The binder covers a patch of strands and loops on the invasion protein B homolog BruAb1_0366 from Brucella abortus biovar 1. This surface mixes nonpolar side chains with glutamines and exposed backbone, and the binder, a helical minibinder of 87 residues, meets it with three helices.

Target sequence: ASLPGGASTLQETYQDWTVSCQSQKDTTACVMRQEQSSAQTGQRVLTAELRNVAGGKVDGVLLMPFGLDLAKGASLKIDDTAGPNLTFSTCLPQGCLAPVSFDAKQVAALKSGTNINVTTTALSPSQPVAFKISLKGFGAALDRIQALTK

Starting binder: GIAELEAEIEELKAELFELLKELMGEEAGEEVIEYVDSYYEWWKVVLGQKEGESDEEFEEEMLKFYVFMAKFLRQMLRRDVKKLRAQ

Every structure and every effect on binding described here is computed rather than measured. Each variant makes one or more swaps in the binder and is compared with the running best, which at first is the starting design.

## Position 65

Binder F65, on helix 3, rests against target G67 and S124. Can the smaller, more polar ring of F65H stand in for it?

The swap is predicted to be neutral and is not kept. The modelled complex is uncertain, so the histidine's contacts are unknown.

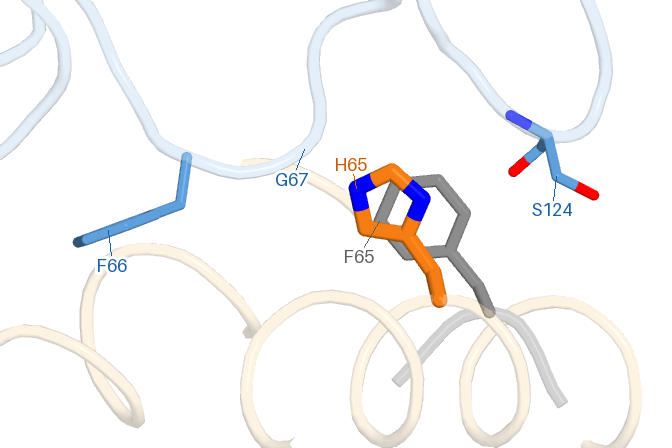
F65H beside target F66, G67 and S124, with the old side chain gray, the new one orange and target residues blue. These views use one predicted model apiece and draw its polar contacts as dashes; the text follows the consensus of the predictions, so the two can differ.

## Positions 39, 46 and 65

On helix 2, binder Y39 touches target Q43, P65, F66 and Q94 and hydrogen-bonds to the Q94 backbone, while binder V46 grazes target Q127. Binder F65 still meets target G67 and S124. What comes of combining Y39W, V46S and F65Q?

Together they are predicted to be deleterious. No reliable structure emerges, and the loss cannot be assigned to any one swap.

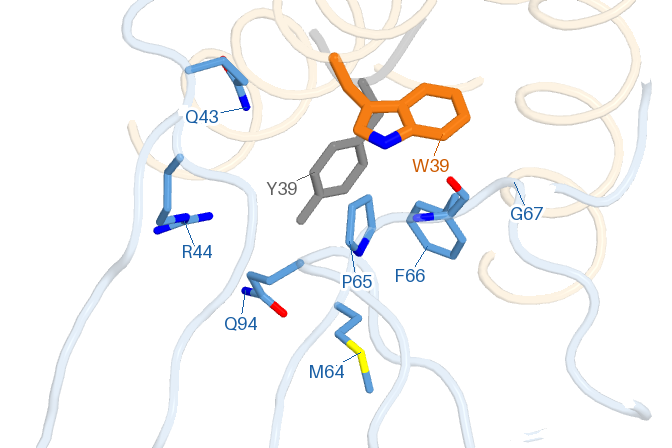
Y39W among target residues including Q43, P65, F66 and Q94.

## Isoleucine at 72

Binder F72, on helix 3, leans on target L70. Does it matter if F72I trades the ring for a branched chain?

The predicted effect is neutral. I72 only brushes target L123, and binder Y39 gains a contact with target G95. The ring appears dispensable, though the starting design remains the running best.

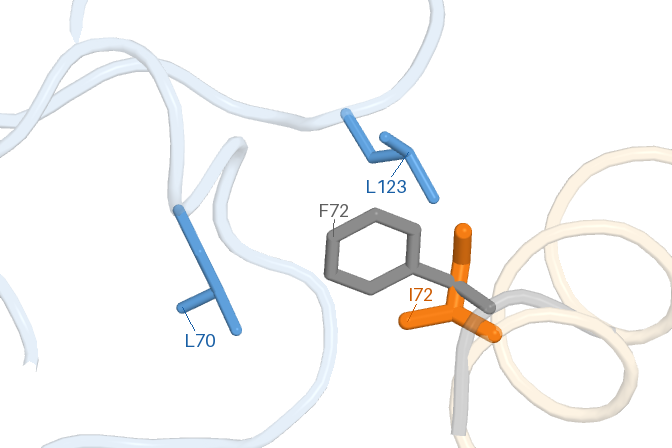
F72I with target L70 and L123.

## Methionine at 72

What if F72M replaces that same ring, next to target L70, with a flexible chain?

This too is predicted to be neutral and is set aside. M72 settles against target L123, binder K50 gains a hydrogen bond to target Q127, and binder Y35 loses touch with target Q94. Position 72 seems to accept several nonpolar shapes about equally.

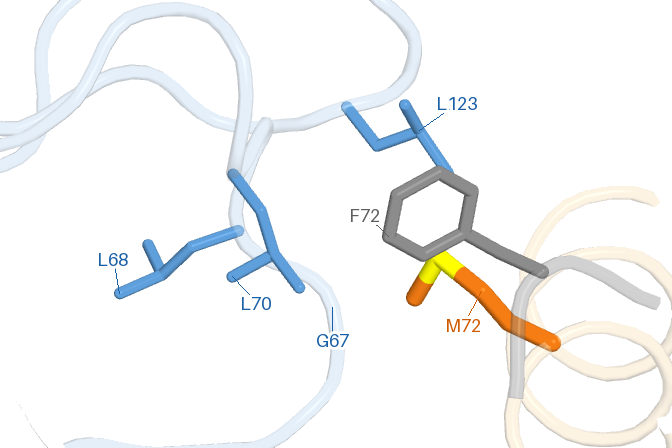
F72M near target G67, L68, L70 and L123.

## Position 35

Binder Y35, on helix 2, lies against target Q94. How does the much smaller amide of Y35N compare?

It is predicted to be beneficial, and the variant becomes the running best. N35 hydrogen-bonds to target Q43. An amide can both donate and accept hydrogen bonds, which may suit this glutamine-lined area better than a bulky ring.

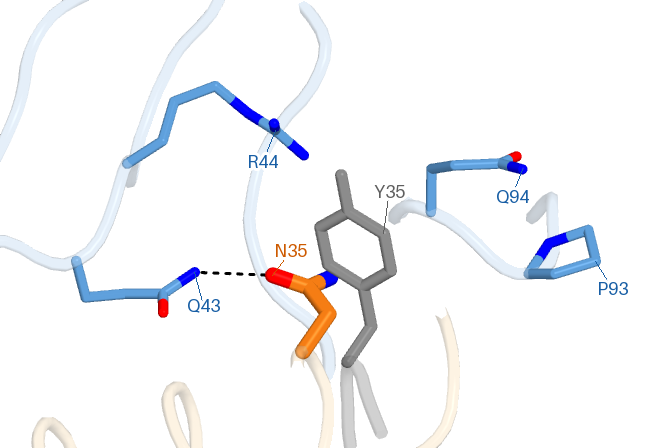
Y35N with target Q43, R44, P93 and Q94.

## Position 43

Binder W43, on helix 2, hydrogen-bonds to the backbone of target F66 and contacts target F66, G67, L68, A122 and V129. Can the leucine of W43L fill its place?

The swap is predicted to be strongly deleterious, and the binder can no longer be placed with confidence. A leucine side chain has neither the broad face of tryptophan nor its ring NH, so it probably gives up both packing and the hydrogen bond.

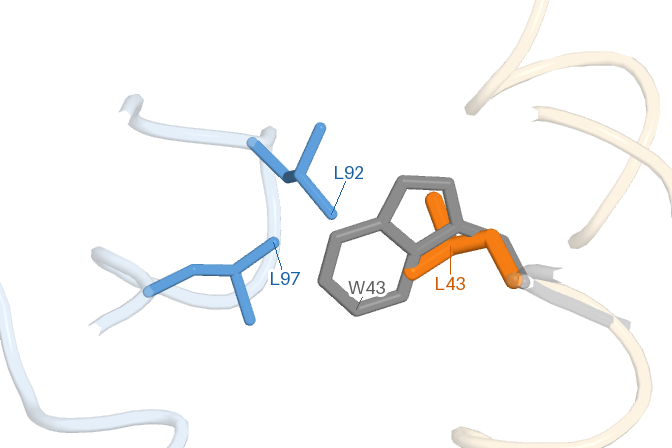
W43L with target L92 and L97, the old binder laid onto the new pose.

## Position 24

From helix 1, binder M24 reaches target P93. What does M24L change?

Very little: the prediction is neutral, and methionine stays. L24 touches the same proline, suggesting that either nonpolar chain can supply this contact.

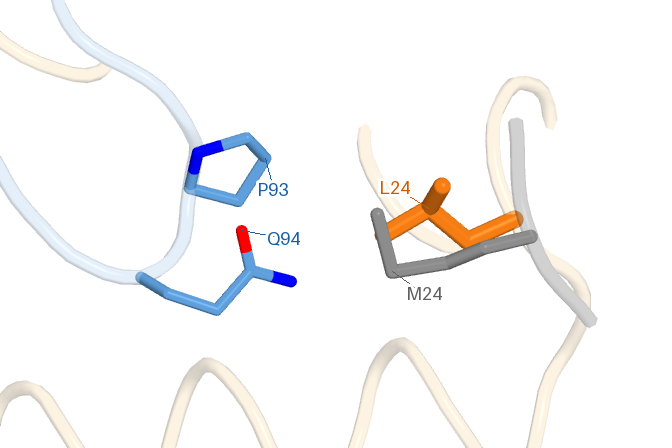
M24L beside target P93 and Q94.

## Position 42

Binder W42, on helix 2, nestles among target Q43, V45, P65, V129 and F131. How does the smaller aromatic ring of W42F fare?

The variant is predicted to be deleterious. F42 keeps the nonpolar partners but exchanges target Q43 for target S38. Binder N35 and Y39 also leave target Q43 for Q94, binder E41 picks up target Q43, and binder L20 loses target P93. The larger ring may be what seats helix 2 favorably.

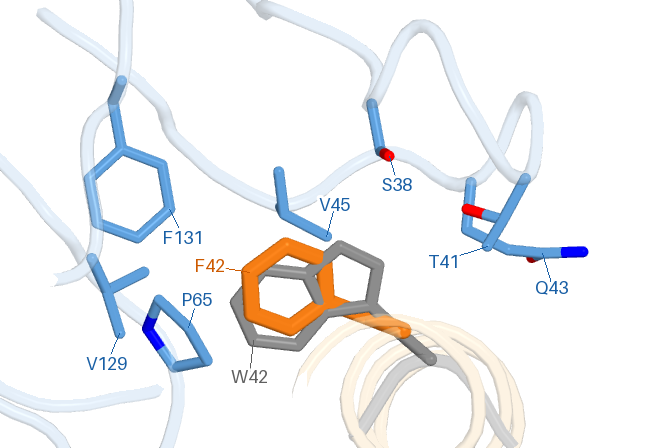
W42F among target residues including S38, Q43, V45, P65 and F131.

## Position 73

Binder L73, on helix 3, touches target F66. Does L73F gain anything by setting one ring beside another?

The swap is predicted to be neutral and is not carried forward. F73 reaches target P93 as well as F66, and binder N35 hydrogen-bonds to that proline's backbone. However, binder L20 loses target P93, and binder F72 loses target F66 and C91, so gains and losses may cancel.

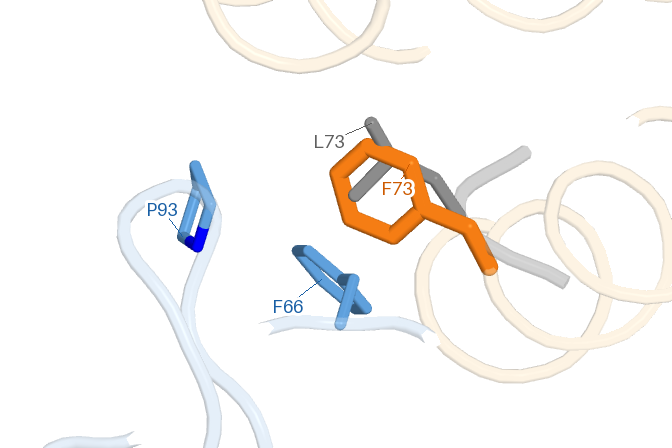
L73F with target F66 and P93.

## Positions 38, 39 and 42

Binder S38, Y39 and W42 all meet target Q43, the serine through a hydrogen bond. The two rings also cover target V45, P65, F66, V129 and F131 between them. What happens with S38N, Y39M and W42I together?

The prediction is strongly deleterious, with no trustworthy structure to inspect. Losing W42 plausibly contributes, given the result for W42F, but the three effects cannot be separated.

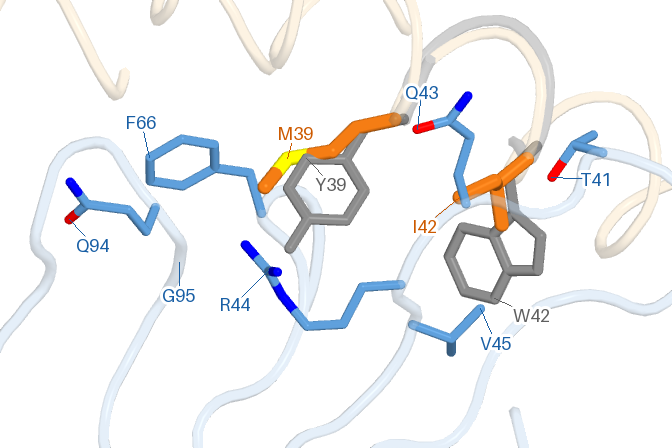
W42I and Y39M near target residues including Q43, V45, F66 and Q94.

## Position 20

Binder L20, on helix 1, sits against target P93. Does the longer, unbranched chain of L20M make a difference?

It is predicted to be strongly beneficial, and M20 joins N35 in the running best. The methionine spans target L92 and P93, while binder E31 now touches target P93 and Q94 and hydrogen-bonds to the latter. Some contacts go, including the bond from binder N35 to target Q43. Extra reach and flexibility may let this part of the binder fit the proline's surroundings more closely.

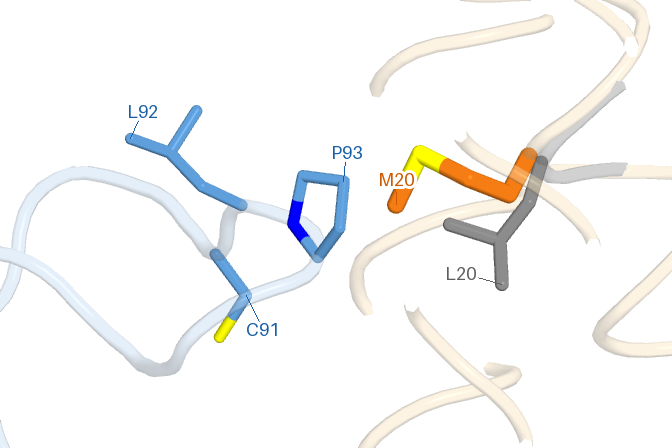
L20M with target C91, L92 and P93, the old binder laid onto the new pose.

## Positions 68, 72 and 76

Along helix 3, binder F68 touches target L123 and S124, binder F72 now touches target L123, and binder M76 meets target L70, T90 and C91. What follows from F68A, F72Q and M76W?

The trio is predicted to be slightly beneficial, and all three enter the running best. A68 still reaches target L123. Q72 hydrogen-bonds to the backbone of target L68 and L70, and W76 spreads over target L70 and the stretch from F88 to C91. Backbone bonding and wider coverage may outweigh the two lost rings, though no swap can be credited alone.

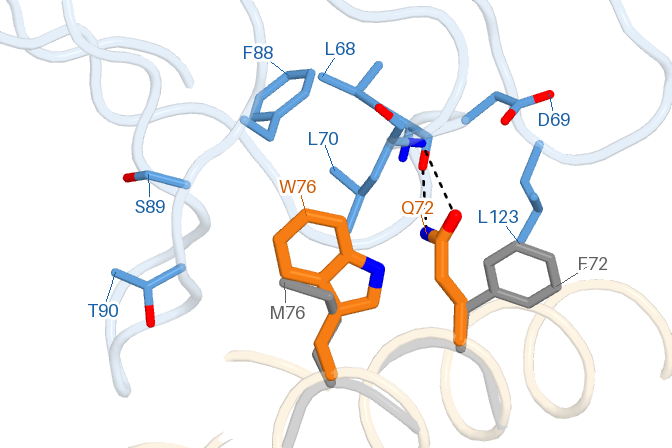
M76W and F72Q with target residues including L68, L70, F88, T90 and L123.

## Positions 32, 72 and 76

Binder V32, on helix 2, contacts target F66 and P93, while binder Q72 and W76 hold the contacts just described around target L70. How does the design respond to V32F, Q72E and W76I?

The combination is predicted to be neutral, so the running best stands. F32 keeps the valine's partners. E72 retains the bond to target L70, loses that to L68, and brings its negative charge near target D69. I76 gives up target F88 and S89. Binder F65 gains target L123, but the contacts do not clearly explain why the apparent drawbacks cost so little.

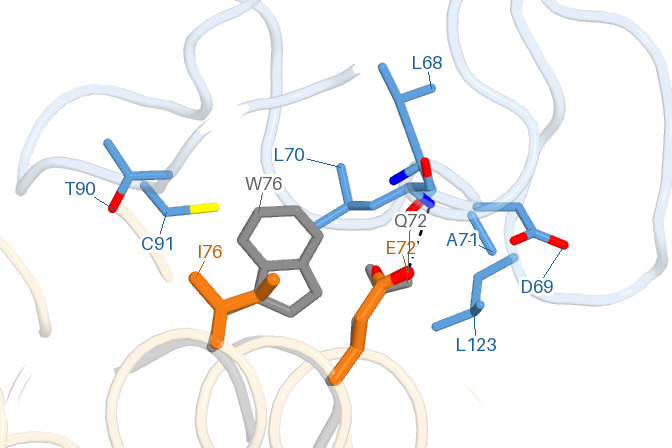
Q72E and W76I near target residues including L68, D69, L70, T90 and C91.

## Positions 24, 32 and 39

Binder M24 and V32 share target P93, and the valine also meets target F66. Binder Y39 lies on target Q43, P65 and F66 and hydrogen-bonds to the backbone of target R44 and Q94. What do M24Q, V32A and Y39N do together?

Their predicted effect is neutral, and none is kept. Q24 and A32 both still touch target P93. N39 stays against target P65 and F66 and hydrogen-bonds to the F66 backbone, while the backbone of binder S38 bonds to target Q43. These new bonds may compensate for those of the tyrosine.

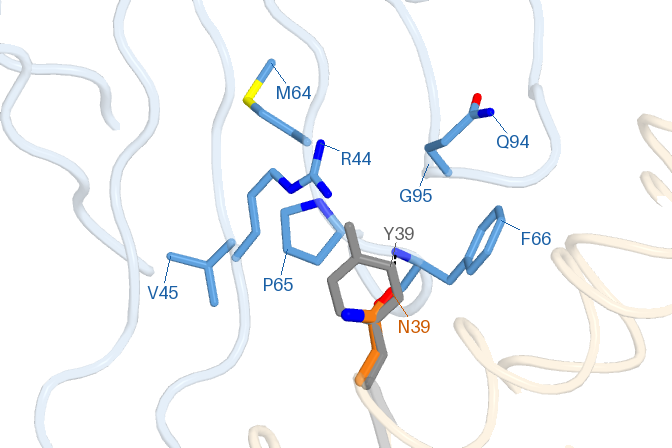
Y39N among target residues including R44, P65, F66 and Q94.

## Positions 32, 39 and 76

Binder V32 adjoins target F66 and P93, binder Y39 bonds to target R44 and Q94, and binder W76 covers target L70 and F88 through C91. Where do V32F, Y39F and W76I lead?

This variant is also predicted to be neutral and is not adopted. F32 keeps the same neighbors, F39 preserves the ring's packing without its hydrogen bonds, and I76 touches only target L70 and T90. In this combination, neither the tyrosine hydroxyl nor the large ring at 76 seems essential.

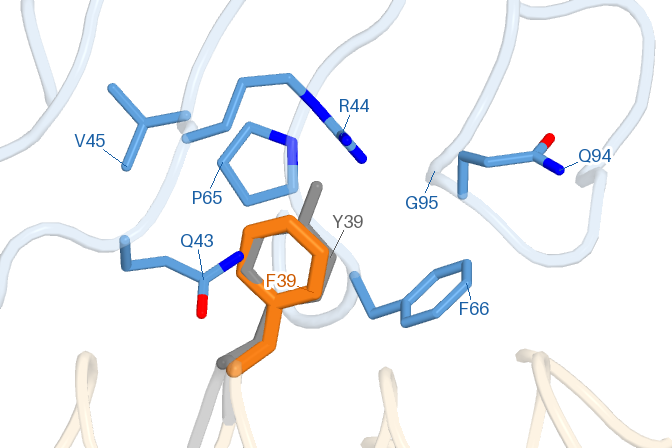
Y39F with target residues including Q43, R44, P65, F66 and Q94.

## What the target asks of a binder

The best design overall carries L20M, Y35N, F68A, F72Q and M76W, which together are predicted to be strongly beneficial relative to the start. Its interface is modelled with confidence.

Final binder: GIAELEAEIEELKAELFELMKELMGEEAGEEVIENVDSYYEWWKVVLGQKEGESDEEFEEEMLKFYVAMAKQLRQWLRRDVKKLRAQ

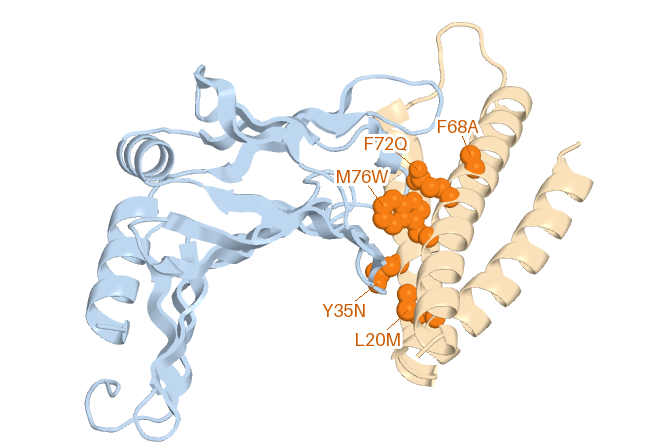
The whole final complex, with the target pale blue, the binder pale orange and the side chains that differ from the start as orange spheres.

The predictions favor an interface built on tryptophans at binder positions 42 and 43. The first covers target V45, P65 and F131, and the second combines broad packing with a hydrogen bond to the backbone of target F66. They also favor methionine at binder position 20, reaching target L92 and P93, and a small amide over tyrosine at binder position 35.

On helix 3, they lean slightly toward a set of three: a small residue at 68, a side chain at 72 that can hydrogen-bond to the target backbone near L70, and a large nonpolar one at 76, although isoleucine serves there in the combinations tried. Binder positions 24, 32 and 73 appear tolerant, and added bulk at 32 or 73 brings no evident gain. At binder position 39, tyrosine, phenylalanine and asparagine all maintain contact with target P65 and F66.

Above all, the predictions argue against shrinking W42 or W43 of the binder. They also disfavor the combinations containing Y39W or Y39M, although neither swap is tested alone.